Nanobody designs against Methanothrix ThiamineS protein

The starting design is a 126-residue nanobody that meets the ThiamineS protein of Methanothrix mainly through CDR2 and CDR3.

Target: MISVSVRIFAGVESERQLVLPEGTSYYEILDLLGINPETVAITRDGVPVPFNDLVLPGEIEIIRVVSAG

Starting design: QVQLVESGGGLVQAGDSLRLSCAASGRISSNAAVAWFRQAPGKEREFVAAIHWRRGIEYYADSVRGRFTISKDNAKNTVNLRMNSLKSEDTAIYYCAAEKERKGPFGDDEEQYDYWGQGTQVTVSS

This is the structural model for those sequences.
Amino acid sequence: MISVSVRIFAGVESERQLVLPEGTSYYEILDLLGINPETVAITRDGVPVPFNDLVLPGEIEIIRVVSAG
Amino acid sequence: QVQLVESGGGLVQAGDSLRLSCAASGRISSNAAVAWFRQAPGKEREFVAAIHWRRGIEYYADSVRGRFTISKDNAKNTVNLRMNSLKSEDTAIYYCAAEKERKGPFGDDEEQYDYWGQGTQVTVSS
């Protein structure tokens, strides 16, 4: 099990502390939170992470992005 | 069609540990959450912890993080709450709750939970 702090910046800042089995992907976090992956980016230590990556312990931010044509 | 029965409550002293159990009679959907909520006298019911039935992902309220551990046993159809380092502020009726199916984000919104137990009293004295 690994501990992850998820900060969500969707107008109003929120935070959620999750404990995950090893092998959990960032896609799974978005699915659990009901967040459309096309509408956000995830950063860890300020660096974007691919949604297919396995989640590492620590803090991540989920940031709403504007889809530009 | 799911009935939930909590057990394990009682009177303990501050600093003690206690283990609550929630037995389900019926199938819990694989995508559903099972959670513990609590209600102290004169207060609104508040979220304690949740676990995703299939994935085993756990979510904790800040007030209990590091002290309480939620766990599940799919074979026994049970969810447990181990409560360590109990404080007087943990005194409450503890309710087990389960979603029929996920309606929104995994987490702390009690309106998403369809099945509720009768509750078990935990009293922490100094």
């Amino acid at each position: 099990m690994i501990s992850v702090s998820v900060r969500i910046f969707a107008g109003v800042e929120s935070e959620r502390q999750l404990v995950l089995p090893e092998g959990t992907s960032y896609y799974e976090i978005l699915d659990l939170l009901g967040i459309n992956p096309e509408t956000v980016a995830i950063t860890r230590d300020g660096v974007p992470v691919p949604f297919n990556d396995l989640v590492l312990p620590g803090e991540i931010e989920i940031i709403r992005v504007v889809s530009a044509g | 069609q799911v009935q939930l029965v909590e057990s394990g409550g009682g009177l303990v002293q501050a600093g003690d540990s206690l283990r609550l159990s929630c037995a389900a009679s019926g199938r819990i959907s694989s995508n559903a959450a099972v959670a513990w909520f609590r209600q102290a006298p004169g207060k609104e019911r508040e979220f304690v912890a949740a676990i995703h039935w299939r994935r085993g992902i756990e979510y904790y309220a800040d007030s209990v993080r590091g002290r309480f551990t939620i766990s599940k046993d799919n074979a026994k159809n049970t969810v447990n709450l181990r409560m360590n380092s109990l404080k007087s502020e943990d005194t409450a009726i503890y309710y087990c709750a389960a979603e029929k199916e996920r309606k929104g984000p995994f987490g702390d919104d009690e309106e998403q939970y369809d099945y509720w137990g009768q509750g078990t009293q935990v009293t922490v004295s100094s």

The binder's E58, Y59, Y60 and R65 lie along the target's strand from R16 to L20, with E58 hydrogen bonded to target V19, backbone to backbone. The binder's H52, I57, P105 and F106 gather around the target's helical L32 and L33, while its R55 and R102 form salt bridges with target D31. Numbering is sequential along each chain, and mutations are always in the binder.

All structures are computed, and each change in binding reflects how a structure prediction model rates the interface, not a measurement. Each variant is built on, and compared with, the best design so far, called the incumbent.

1. Y59L, in CDR2, leaves predicted binding about the same, and the incumbent stays. Leucine rests against target R16 and L18 as tyrosine does, so the ring seems dispensable. Elsewhere, binder Y60 and D62 gain hydrogen bonds to target Q17, while R102 loses its salt bridge and F106 its bond to target R16.

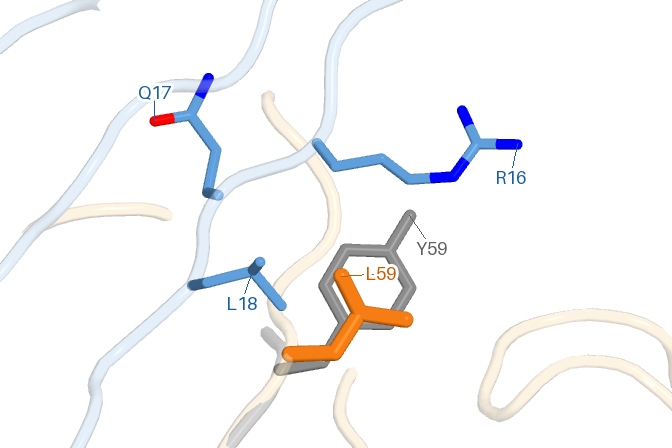
Y59L beside target R16, Q17 and L18, with the old side chain in gray, the new one in orange and target residues in blue. Dashes in these pictures mark polar contacts in a single prediction; only those that persist from model to model count as bonds in the text.

2. Y59R is predicted to bind far worse. The model cannot place this variant reliably. Arginine would put a positive charge next to target R16, and repulsion is a likely cause.

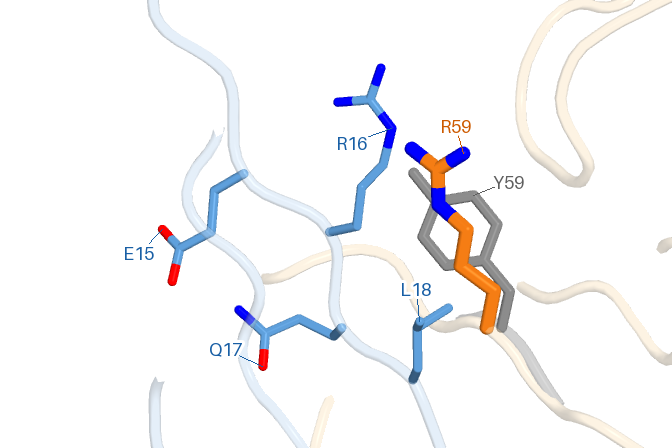
Y59R with target E15, R16, Q17 and L18.

3. With G56Y and E58P in CDR2 and R102Y and D108N in CDR3, the modelled interface deteriorates sharply. No dependable pose emerges. Proline lacks the backbone NH that could pair with target V19, and tyrosine at 102 gives up the salt bridge to target D31, but no one mutation can be blamed.

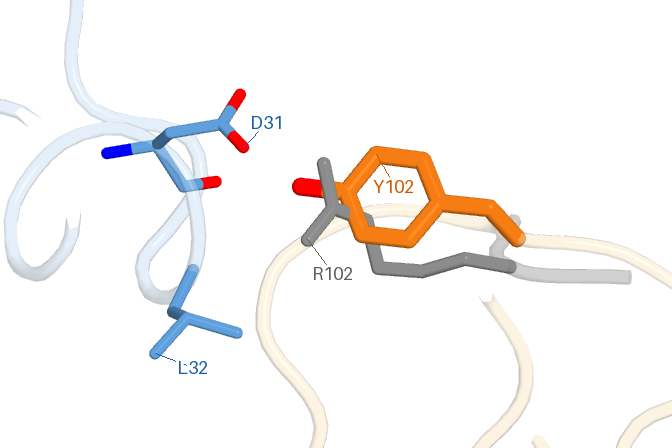
R102Y near target D31 and L32, with the variant laid onto the incumbent's pose.

4. R55I, in CDR2, scores below the incumbent. Its placement is uncertain. Arginine bonds to the backbone of target E28 and pairs with D31, whereas isoleucine probably offers this acidic helix surface too little reach and no polar partner.

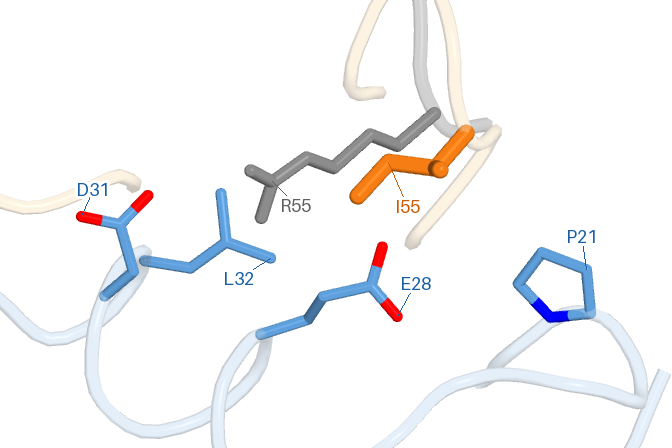
R55I with target P21, E28, D31 and L32.

5. H52M, R55I, R102Y and F106V together are predicted to bind far worse. The model finds no convincing arrangement. Both salt bridges to target D31 are removed, and two side chains touching target L32 change. R55I is unfavorable alone, but the share of the others is unknown.

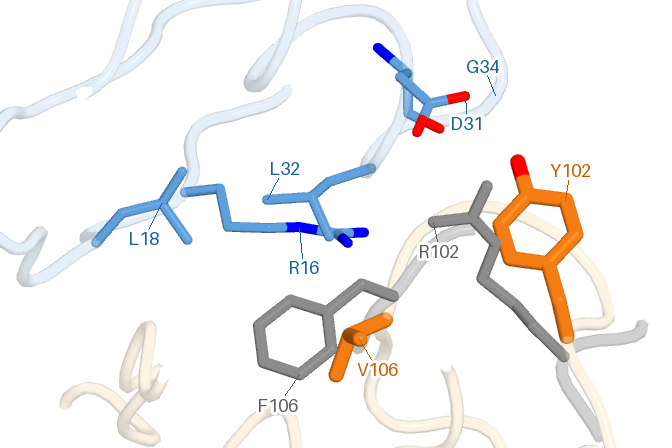
R102Y and F106V, laid onto the incumbent's pose, with target R16, L18, D31, L32 and G34.

6. R55Y scores far above the incumbent and replaces it. Tyrosine lies against target E28 and D31 and hydrogen bonds to D31, in place of arginine's salt bridge and backbone bond. Binder I57 also reaches target L18, while R65 leaves target Q17. Taken with R55I, this suggests that the site rewards a broad side chain with a polar tip and needs no charge.

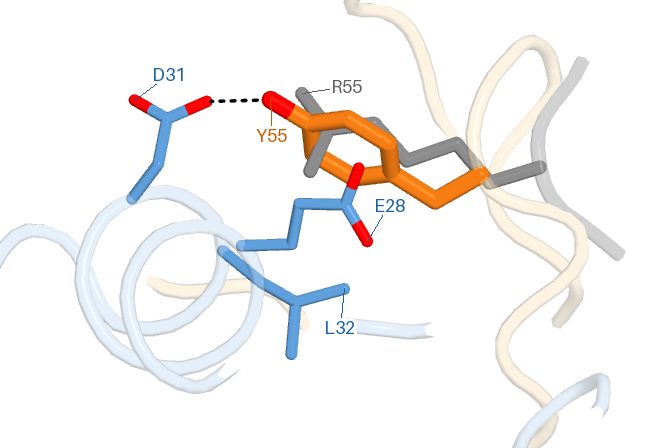
R55Y with target E28, D31 and L32.

7. R102Q, in CDR3, makes no clear difference to the modelled interface and is not kept. Glutamine gives up the salt bridge with target D31 but hydrogen bonds to the backbone of both D31 and L32, and binder H52 slips off L32. Bonding to the helix backbone appears to be an adequate substitute for the charge pair.

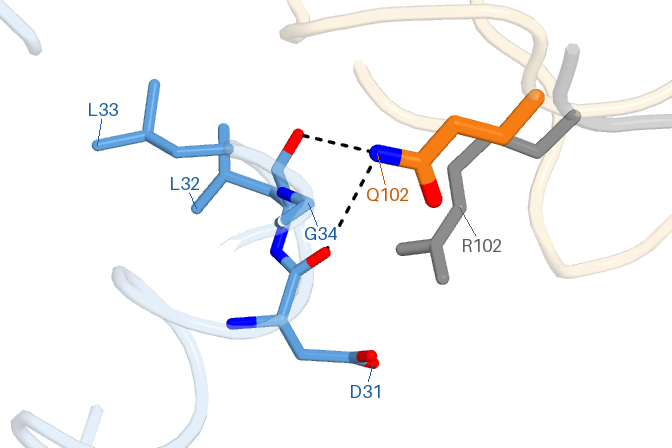
R102Q with target D31, L32, L33 and G34.

8. For R102S, predicted binding is far worse. The pose is no longer well defined. Serine is polar too, but probably too short to reach the target backbone at D31, as arginine and glutamine do.

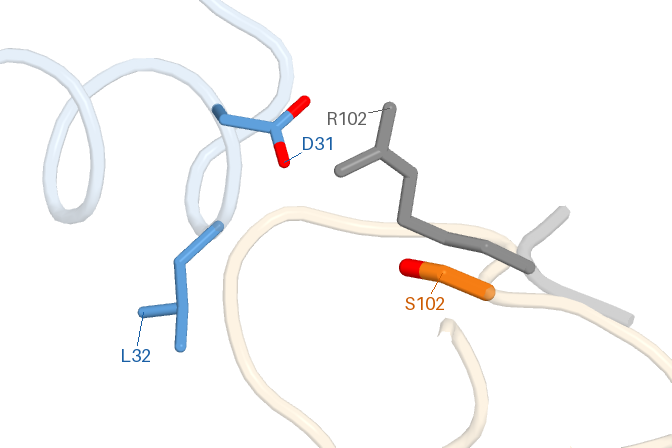
R102S near target D31 and L32, with the variant laid onto the incumbent's pose.

9. The combination of I57V, Y59F, P105K and F106I scores far below the incumbent. It cannot be positioned with confidence. The CDR2 changes are conservative, while in CDR3 a charge replaces the proline against target L33 and a branched chain replaces the ring against L32. The CDR3 pair looks more disruptive, though it is not tested separately.

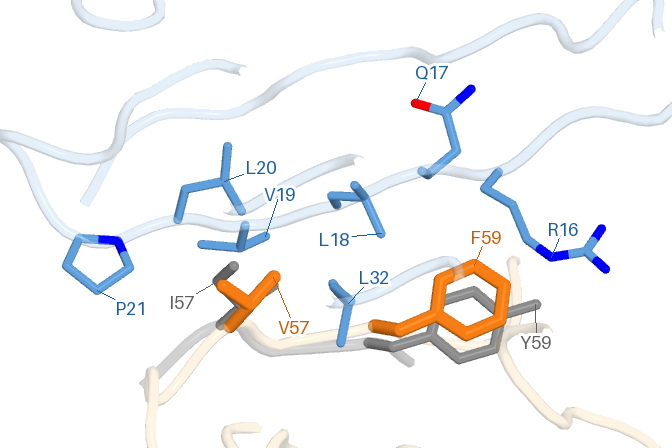
I57V and Y59F with target R16, Q17, L18, V19, L20, P21 and L32.

10. The modelled interface deteriorates with S30D, R102L, P105L and Q112E. Binder L102 touches target L32 but loses arginine's bonds to D31, and binder L105 contacts target R16 as well as L33. Positions 30 and 112 stay clear of the target. Binder D108 gains a salt bridge with target R16, while F106 loses its backbone bond to L32. The lost bonds along the helix may outweigh the added contacts.

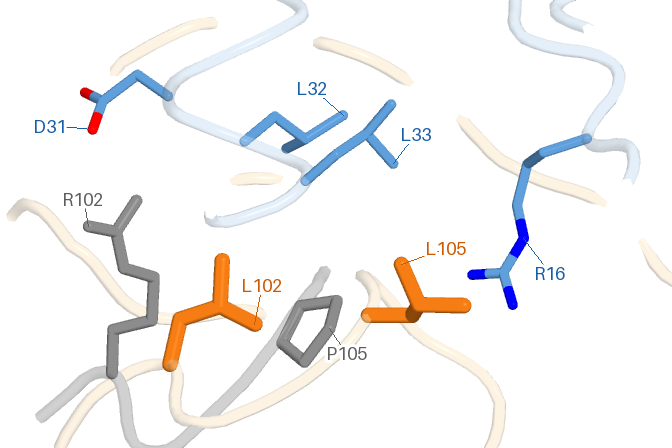
R102L and P105L with target R16, D31, L32 and L33.

11. Y59D is predicted to bind better and becomes the incumbent. Aspartate keeps tyrosine's contact with target L18 and forms a salt bridge with R16, and binder R65 gains a hydrogen bond to the backbone of target Q17. Charge plausibly explains the series at 59: leucine matches tyrosine, a positive residue does far worse and a negative one does better.

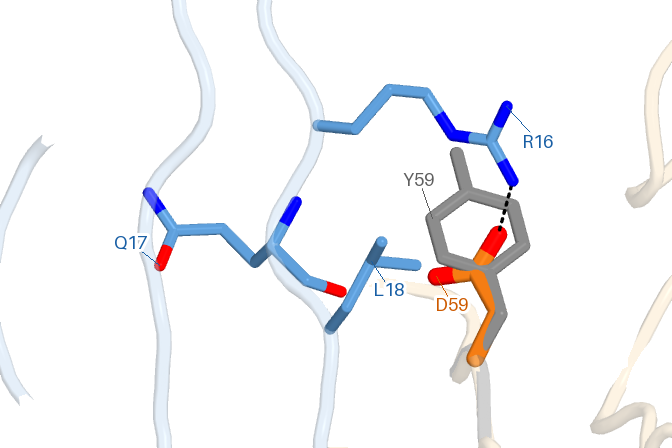
Y59D with target R16, Q17 and L18.

12. I57L, E58N, F106L and G107R together score far below the incumbent. No trustworthy pose remains. Both leucines reshape side chains that meet target L32, asparagine alters the residue lying against target M1 and V19, and arginine brings positive charge near target R16. Any of these could contribute.

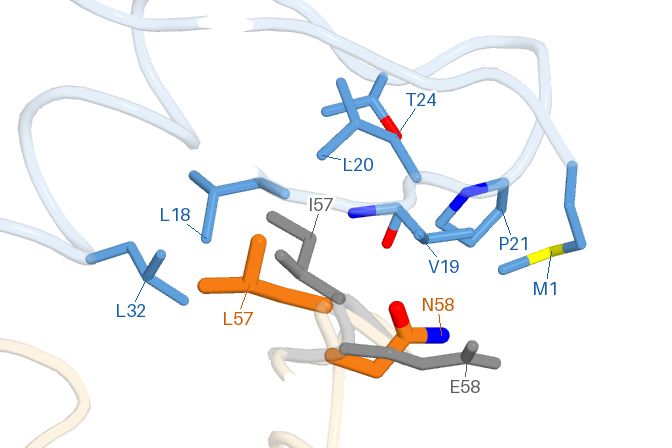
I57L and E58N, laid onto the incumbent's pose, with target M1, L18, V19, L20, P21, T24 and L32.

13. I57V scores level with the incumbent, which stays. Valine covers the same target leucines, L18, L20 and L32, and binder Y55 now touches L32 too. This hydrophobic patch seems to accept either branched side chain.

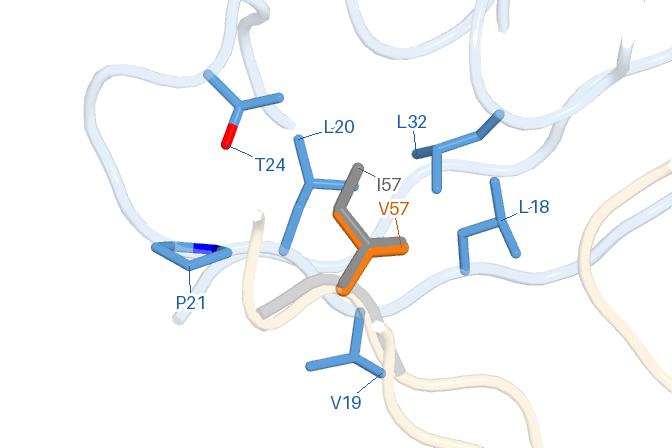
I57V with target L18, V19, L20, P21, T24 and L32.

14. F106K, in CDR3, makes the modelled interface deteriorate severely. The model cannot settle on a placement. Phenylalanine sits against target L32, with its backbone bonded to L32 and R16. Lysine could in principle keep those bonds, so the likelier problem is a charged, flexible chain beside leucine and close to target R16.

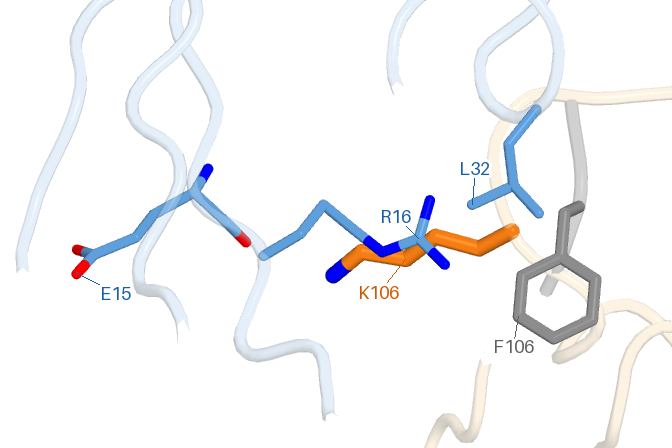
F106K near target E15, R16 and L32, with the variant laid onto the incumbent's pose.

15. With S29A, I57V, R102Q and E111G, the variant scores above the incumbent and takes its place. Binder V57 keeps the target's leucine patch covered, and Q102 trades the D31 salt bridge for hydrogen bonds to the backbone of target D31 and L32. Binder Y55 gains target L32 and F106 gains L18, while H52 loses its hold on L32. Positions 29 and 111 make no lasting target contact. I57V and R102Q each changed little alone, so the gain cannot be assigned to one mutation.

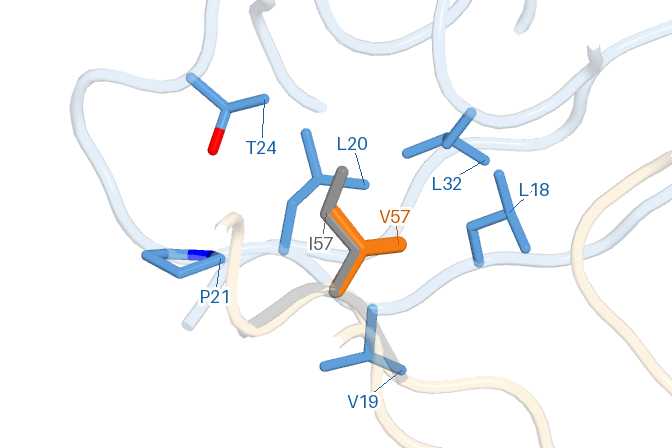
I57V with target L18, V19, L20, P21, T24 and L32.

16. F106H is predicted to bind far worse. Its pose is unreliable. Phenylalanine now spans target L18 and L32, and histidine, though aromatic, is smaller and more polar. As with lysine, the loss of a large nonpolar surface is the probable cause.

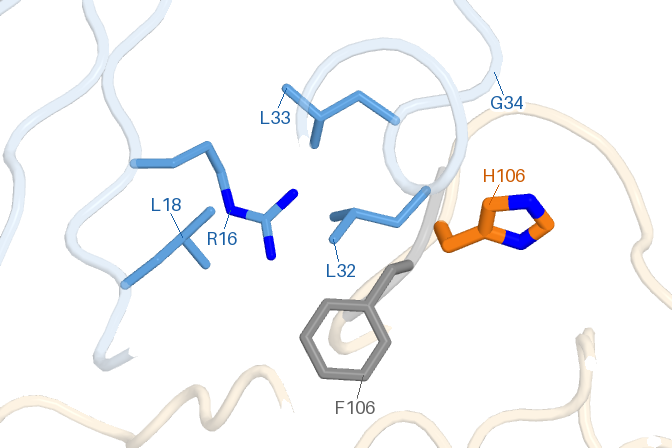
F106H, laid onto the incumbent's pose, with target R16, L18, L32, L33 and G34.

17. H52I, in CDR2, falls far below the incumbent. The model gives it no secure placement. Histidine only grazes target L32, so the contacts do not explain the loss, although an effect on loop shape is possible.

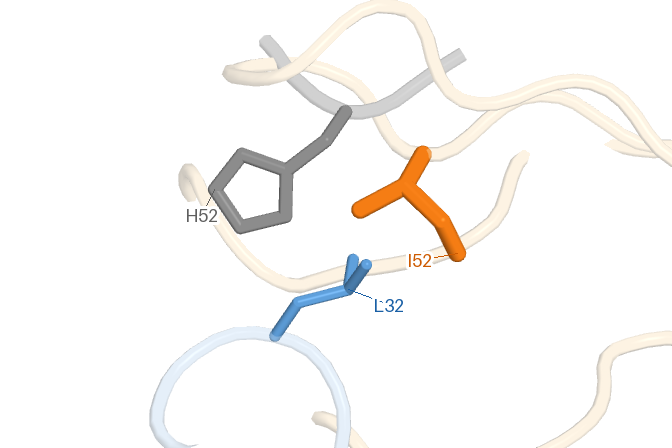
H52I with target L32.

The best design is variant 15, which carries S29A, R55Y, I57V, Y59D, R102Q and E111G. It has a confidently modelled interface and is predicted to bind far better than the starting design.

Final design: QVQLVESGGGLVQAGDSLRLSCAASGRIASNAAVAWFRQAPGKEREFVAAIHWRYGVEDYADSVRGRFTISKDNAKNTVNLRMNSLKSEDTAIYYCAAEKEQKGPFGDDEGQYDYWGQGTQVTVSS

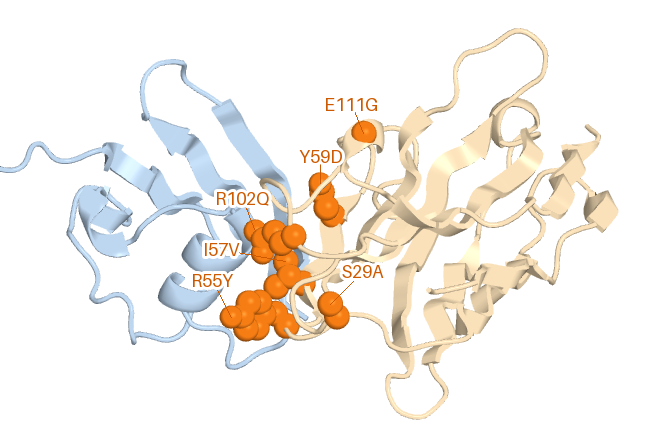
The final complex, with the target in pale blue, the binder in pale orange and side chains that differ from the start as orange spheres.

The predictions favor a binder that covers the target's L18, L20 and L32 with nonpolar side chains: valine or isoleucine at 57 and phenylalanine at 106, with P105 beside target L33. Around this patch they favor tyrosine at 55 against target E28 and D31, aspartate at 59 opposite target R16, and a long hydrogen bond donor, glutamine or arginine, at 102 to reach the helix backbone. The best design also keeps the backbone pairing of binder E58 with target V19, supported by framework Y60 and R65 along the strand. The predictions disfavor positive charge at 59, isoleucine at 55, a short side chain at 102, polar or charged replacements at 106, and isoleucine in place of H52, however little that histidine touches the target.